# Reading a minibinder interface on a DUF86 protein

The surface covered by this binder is mostly helical, with some adjoining loops, and mixes nonpolar side chains with histidines and charged groups. It belongs to a DUF86 domain-containing protein from Planctomycetota.

Target sequence: MPRDRSDFKYVWDMLEAAKVVTSLTATKTLAEYEADIALRYAVERGVEIIGEAARGVSDDFREKHHNIPWSAIIATRHIIAHEYGDLQHDKLWRIATTHIPSLMTQLEAIIATNPPPRSN

Starting binder, 92 residues: MFSAEDLLREYGISSEQFEELKEVMQPLLNPYYRARRRRRRRRRRIIRRVVRVASRFGLNPAQLALALALMGVDEEDVSEIIREFRRFRRRR

The two are predicted to dock like this:
Amino acid sequence: MPRDRSDFKYVWDMLEAAKVVTSLTATKTLAEYEADIALRYAVERGVEIIGEAARGVSDDFREKHHNIPWSAIIATRHIIAHEYGDLQHDKLWRIATTHIPSLMTQLEAIIATNPPPRSN
Amino acid sequence: MFSAEDLLREYGISSEQFEELKEVMQPLLNPYYRARRRRRRRRRRIIRRVVRVASRFGLNPAQLALALALMGVDEEDVSEIIREFRRFRRRR
Repeated sequence: MPRDRSDFKYVWDMLEAAKVVTSLTATKTLAEYEADIALRYAVERGVEIIGEAARGVSDDFREKHHNIPWSAIIATRHIIAHEYGDLQHDKLWRIATTHIPSLMTQLEAIIATNPPPRSN
Repeated sequence: MFSAEDLLREYGISSEQFEELKEVMQPLLNPYYRARRRRRRRRRRIIRRVVRVASRFGLNPAQLALALALMGVDEEDVSEIIREFRRFRRRR
């Protein structure tokens, strides 16, 4: 896959996952999130996908869009990896409800100026 | 804002703790040192020092992994350091 198209593909993957996370959490409380294992798994996977996709974005693209906190986004993958210890559900909840919607808005702006050719 | 500072604060890692861990990690962050992995004894000593500092701060494995990732430590080294950290903590 060409490098320039790969950057927008990764940004699109980040945006789609951010939309899912935001949608899943918008109507819920922390208590509901803590009680719903399926919701927790979906949010965990969504945040993980965002971090994995961010790692694929080129250095040139990251420099052009330095207002996006690439290193912090990438680092969230380690928060979710079960091999590092127990996941603190309230902390991931705060990331998902506070930071991911802001990231989604920034990613939408990038996509809006360079809409992907794919549809259907 | 979604930043390294926000993550550190959210996970209870002070700026002072982060900077001390980063200072101890500096030899392993150097690209020249990483390219020349002949000094396994020095690497092990640095890892033990990082683990002791993290323990002194009362960090858990997730907090240490986050701090290391924010410093740019690669995933293989993060995993190795966390394994050593868990061994150190199990002595209790």

Nothing here is tested in an assay: all structures and effects on binding are computed. Each variant is built from and compared with the current lead, initially the starting binder. Residues belong to the binder unless marked as the target's.

## D6E, L7I and A62F

D6 touches target H99, L7 lies against target A72, T76 and I95, and A62 shares a backbone hydrogen bond with target Y84. In which direction do these replacements push predicted binding?

Prediction: Sharply downward. The variant cannot be placed reliably on the target, so its contacts offer no explanation.

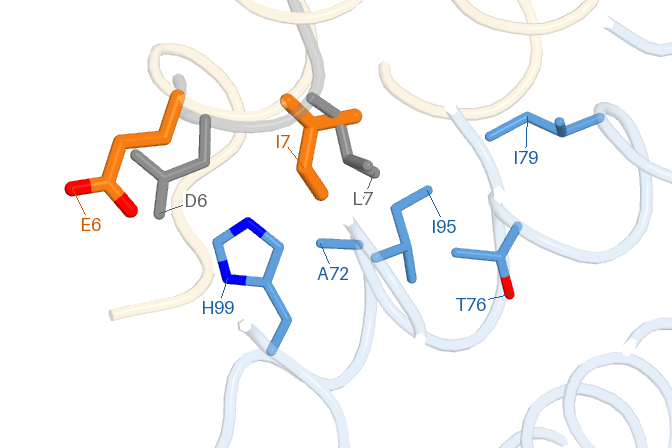
L7I and D6E overlaid on the earlier pose near target A72, T76, I95 and H99, with old side chains gray, new ones orange and target residues blue. The close-ups each come from a single predicted structure, whose polar contacts are dashed; the text counts only contacts that most of the models share.

## A62T, V78I and S79D

A62, V78 and S79 all meet target Y84, through a backbone hydrogen bond, side-chain packing and another hydrogen bond respectively. How does this variant fare against the current lead?

Prediction: It fares better and becomes the lead. T62 now meets target I79, I78 meets target H78, and D79 grazes target H82. Several contacts with target Y84 disappear. The added nonpolar packing may outweigh them, though no single replacement can be credited.

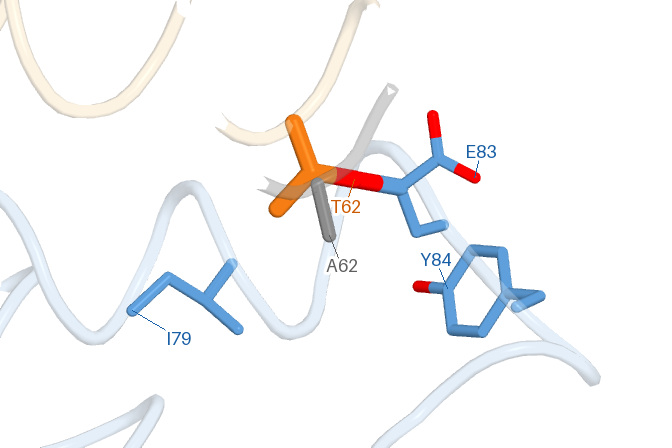
A62T beside target I79, E83 and Y84.

## F2D, L70T and E75A

F2 covers target P69, A72, I73, T76 and H99, and L70 touches target A72 and A75. E75 forms salt bridges with target R55 and R77. Would you expect a stronger or weaker binder?

Prediction: Weaker. The pose shifts, and all three new side chains make only glancing contact. Losing both aromatic packing and charge pairing is the likely cost.

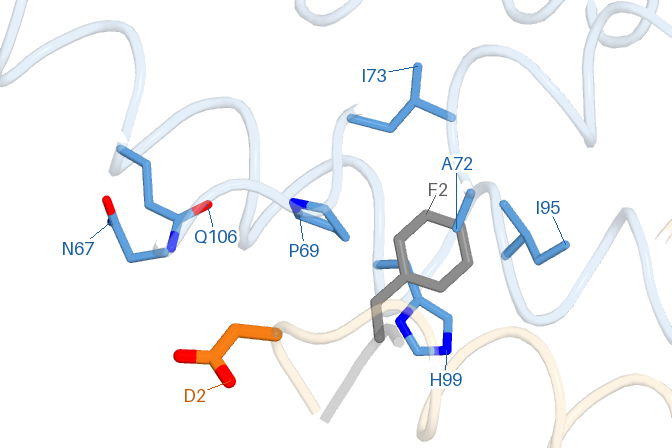
F2D near target P69, A72, I73 and H99.

## E10L

E10 rests against target K91 and R94, with a backbone hydrogen bond to the first and a salt bridge to the second. Is E10L expected to enhance or reduce affinity?

Prediction: Enhance it, and this variant takes the lead. L10 gives up those polar bonds but keeps both neighbours and adds target I95. Lysine and arginine have long hydrocarbon stems, and covering them probably pays more than an exposed salt bridge. Elsewhere, E75 gains a hydrogen bond to target H82.

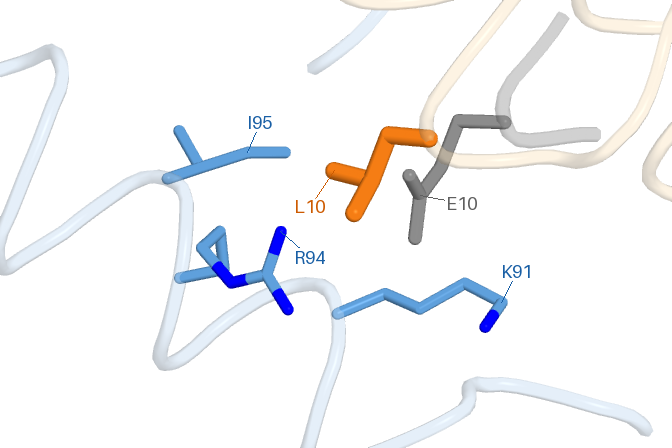
E10L with target K91, R94 and I95.

## F2M, T62Y and D79Q

F2 sits on the patch around target P69 and I73, T62 touches target I79, and D79 hydrogen-bonds to target H82 and Y84. Which way does modelled binding move?

Prediction: Far downward. No dependable bound arrangement emerges. Tyrosine may be too large at 62, but the three effects cannot be separated.

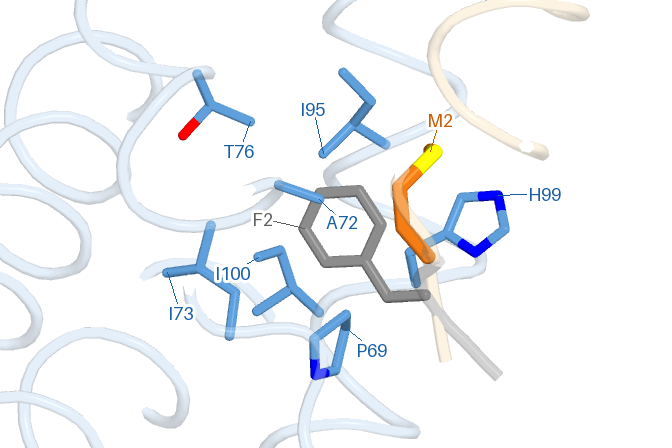
F2M among target P69, A72, I73, I95 and H99.

## L70V

L70 contacts target S71 and A75. How does L70V compare with the current lead?

Prediction: About equally, so the lead stands. The shorter valine only brushes those residues, and F2 loses target I73. Leucine's extra reach apparently contributes little.

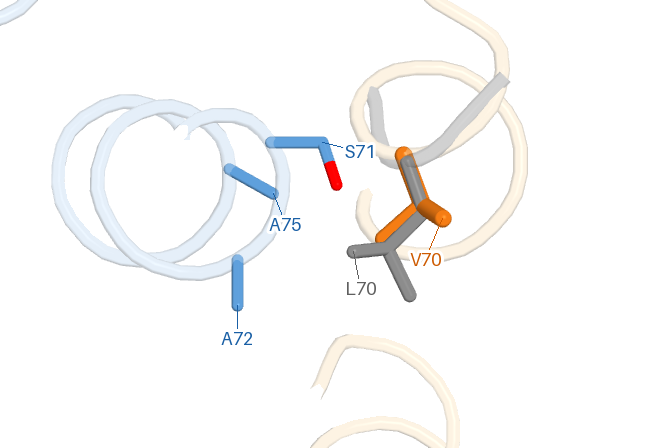
L70V next to target S71, A72 and A75.

## A69I

A69 faces target A75 and H78. With isoleucine here, is the predicted binder stronger or weaker?

Prediction: Weaker. I69 keeps both partners, but F2 loses target I73, Y11 loses target I79, and L66 loses target A75. The extra bulk seems to prop the surfaces apart.

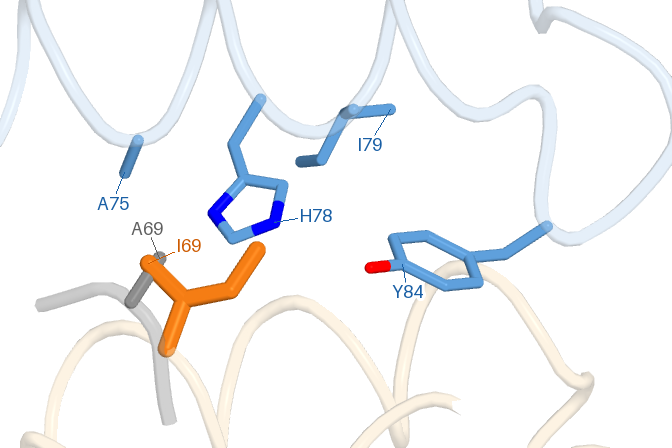
A69I facing target A75, H78, I79 and Y84.

## D6S, Y11F and L70V

D6 touches target H99, Y11 lies against target I79 and K91, and L70 meets target S71 and A75. Is this set expected to raise or lower affinity?

Prediction: Raise it, and all three replacements carry forward. F11 adds target L87 and I95 to its contacts, while S6 and V70 touch only lightly. N60 and T62 gain target D86. Removing tyrosine's hydroxyl plausibly suits this nonpolar pocket. L70V alone made little difference, but D6S may share the credit.

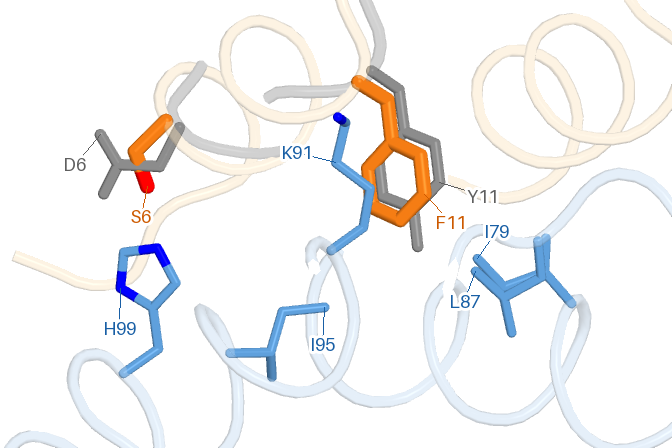
Y11F and D6S with target I79, L87, K91, I95 and H99.

## M1E, S3T and L66I

M1 skims target H99, S102 and Q106, and S3 skims target P69 and A72. L66 nestles against target A75 and I79. Where do these replacements send predicted binding?

Prediction: Steeply down. E1 and T3 remain peripheral, while I66 keeps only target I79. F11 also loses target L87, and T62 loses target I79. Isoleucine branches closer to the backbone than leucine, which may upset the fit, though it is not tested alone.

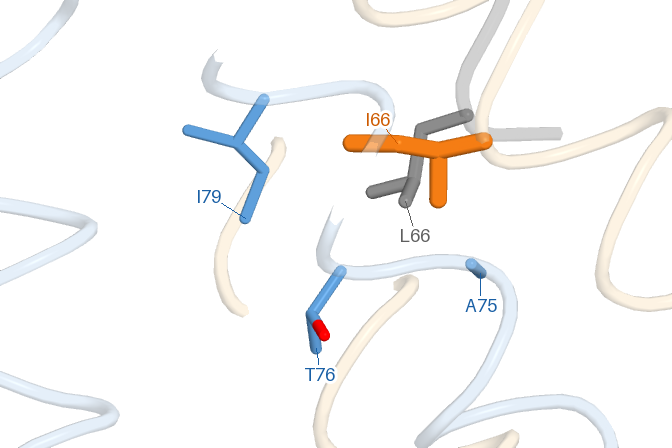
L66I beside target A75, T76 and I79.

## T62L, E75S and I78Y

T62 touches target I79 and D86, and I78 touches target H78. E75 pairs with target R55 and R77 and hydrogen-bonds to target H82. How does this variant measure up to the current lead?

Prediction: It fares worse. L62 adds target E83, Y78 hydrogen-bonds to target H78 and E83, and R86 gains salt bridges. However, S75 holds no lasting contact, and L66 loses target A75. The gains apparently fail to cover these losses.

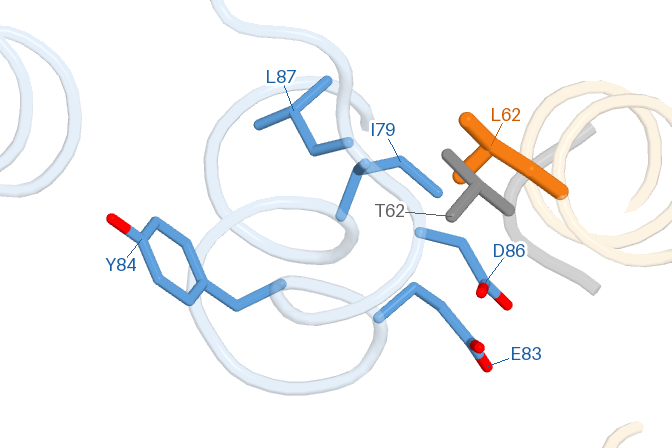
T62L near target I79, E83, Y84 and D86.

## E75M

Besides its polar bonds to target R55, R77 and H82, E75 leans on target H78. Would methionine give a stronger or weaker binder in the model?

Prediction: Weaker. M75 lies against target H78 and H82, but the salt bridges and hydrogen bond are gone. Methionine offers similar reach without charge, suggesting that the carboxylate is what this site rewards.

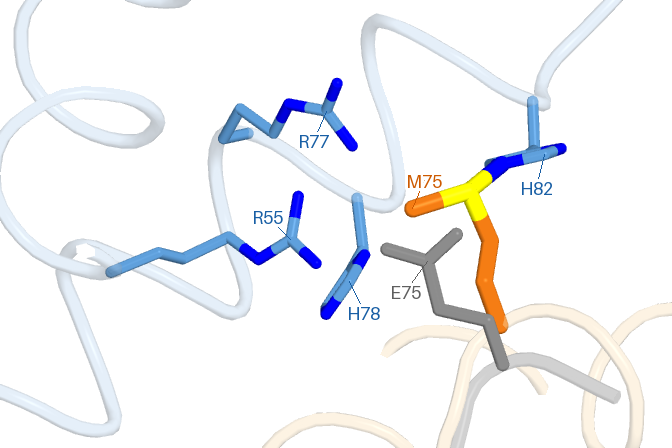
E75M with target R55, R77, H78 and H82.

## T62A, A65Y and I78E

T62 meets target I79 and D86, A65 meets target Y84, and I78 meets target H78. Should the computed affinity rise or fall?

Prediction: It falls greatly, and the model finds no convincing placement. Crowding at 65 and lost packing at 62 and 78 are possible causes, with no contacts to confirm them.

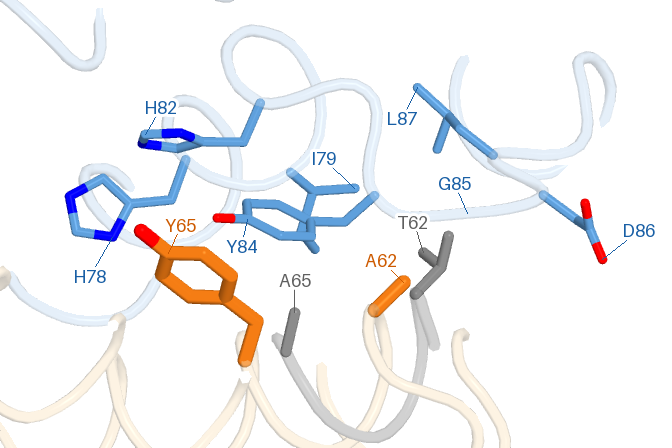
T62A and A65Y near target H78, I79, H82, Y84 and D86.

## A69I with S6, F11 and V70 present

In the current lead, A69 still faces target A75 and H78. In which direction does A69I push predicted binding now?

Prediction: Strongly downward. I69 again retains its partners, and L66 again loses target A75. F11 also loses target I95, and T62 loses target D86. The repeated disruption suggests a gap too narrow for isoleucine.

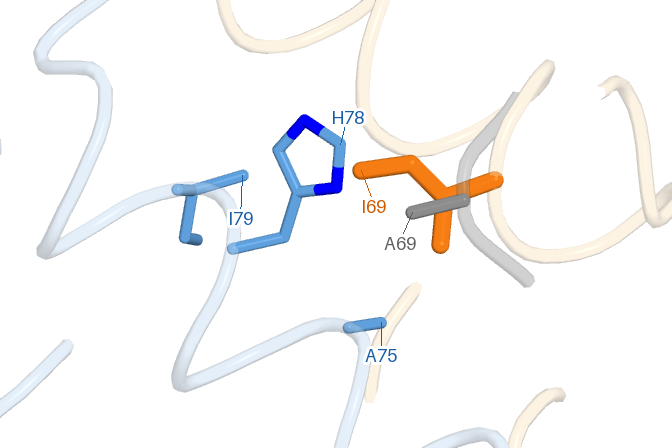
A69I against target A75, H78 and I79.

## F2E, I78S and D79E

F2 covers target P69, A72, I73 and H99, I78 touches target H78, and D79 hydrogen-bonds to target H82. How does this variant fare?

Prediction: Much worse, with its position on the target left uncertain. Swapping two hydrophobic side chains for polar ones plausibly removes needed packing.

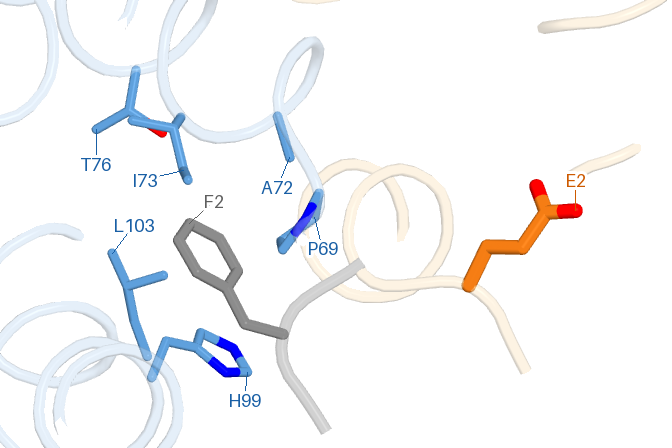
F2E overlaid on the earlier pose near target P69, A72, I73 and H99.

## S6H, P61L and A65K

S6 grazes target H99, P61 grazes target Y84 and D86, and A65 rests on target Y84. Would you call the modelled result stronger or weaker?

Prediction: Far weaker. No trustworthy complex forms, so the cause stays open. All three side chains grow, and crowding is one possibility.

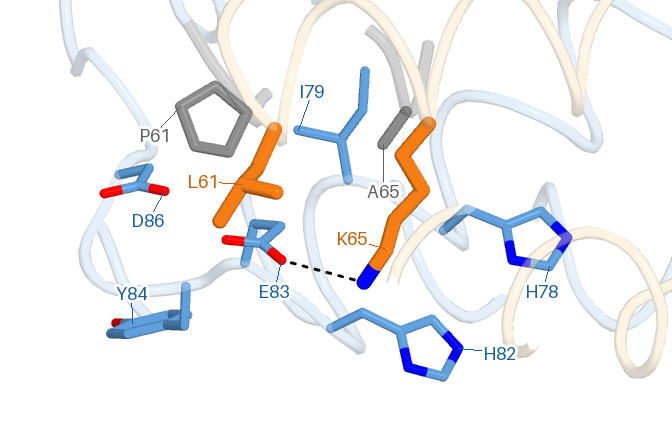
A65K and P61L near target H78, H82, Y84 and D86.

## M1E

M1 lightly touches target H99, S102 and Q106. Is M1E by itself expected to be affinity-enhancing or affinity-reducing?

Prediction: Neither, and the lead is unchanged. E1 just reaches target H99, so this terminal position seems to matter little. That points to S3T or L66I in the earlier trio containing M1E.

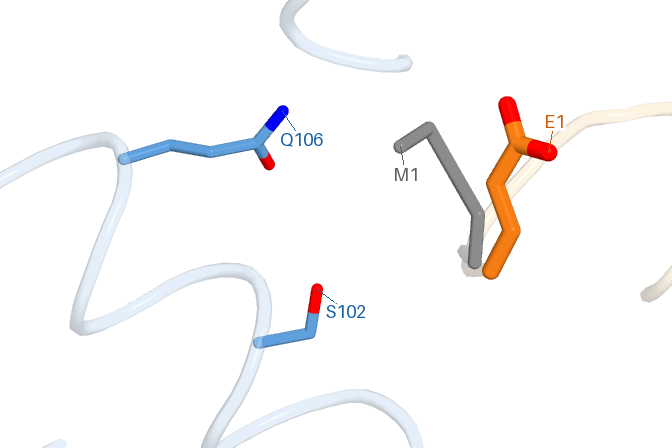
M1E near target S102 and Q106.

## L10V, A69L and I78L

L10 contacts target K91, R94 and I95, A69 faces target A75 and H78, and I78 touches target H78. Which way does predicted binding go?

Prediction: Downward. V10 no longer reaches target I95, while L69 and L78 keep their partners. E75 loses its salt bridge to target R77, and D79 its bond to target H82. Shortening 10 and enlarging 69 may both contribute.

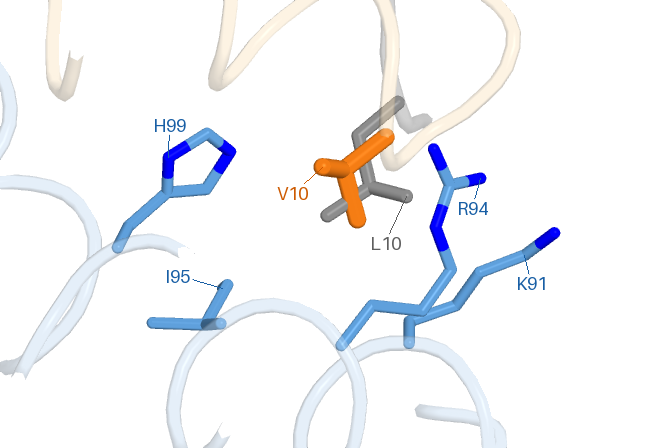
L10V with target K91, R94, I95 and H99.

## S3A, E75K and I82Y

S3 brushes target P69 and A72, E75 pairs with target R55 and R77, and I82 lies against target Y84. How does this variant compare with the current lead?

Prediction: It fares far worse, and its binding geometry is unresolved. Lysine facing two arginines would probably be repelled, although the other replacements may also matter.

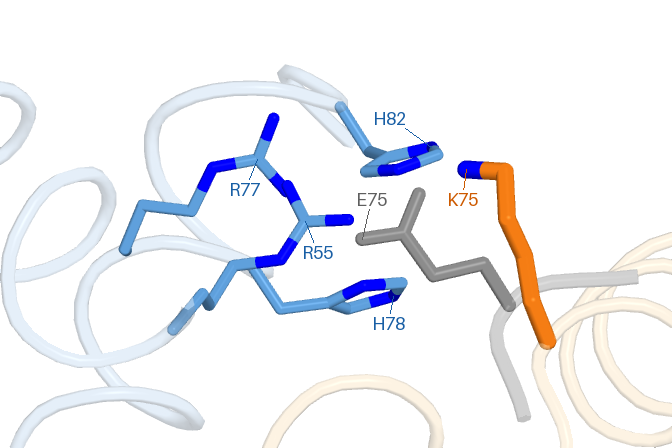
E75K overlaid on the earlier pose beside target R55, R77, H78 and H82.

## The final design

The best design overall carries D6S, E10L, Y11F, A62T, L70V, V78I and S79D. It is predicted to bind far better than the start, with a confidently modelled interface.

Final sequence: MFSAESLLRLFGISSEQFEELKEVMQPLLNPYYRARRRRRRRRRRIIRRVVRVASRFGLNPTQLALALAVMGVDEEDIDEIIREFRRFRRRR

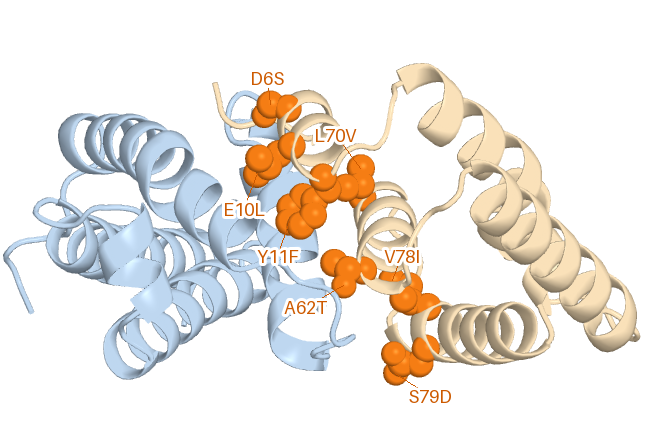
The whole final complex, with the target pale blue, the binder pale orange and changed side chains as orange spheres.

## What this target wants

The predictions favor hydrophobic side chains at the binder's N-terminal end. F2 covers target P69, A72, I73 and H99, while L7, L10 and F11 converge on target I95. Leucine beats glutamate at 10 despite the nearby positive charges.

In the middle of the interface, they favor a close fit: T62 and L66 against target I79, and small A65 and A69 against target Y84 and A75 respectively. Further along, they favor glutamate at 75 for target R55 and R77, supported by I78 on target H78, D79 bonding to target H82, and I82 and R86 at target Y84.

The clearest things to avoid are bulk at 69 and loss of the charge at 75. Acidic residues at 2, aromatics at 62, large side chains at 65 and isoleucine at 66 also look unfavorable, but appear only in combinations. M1E and L70V, by contrast, leave predicted binding about the same.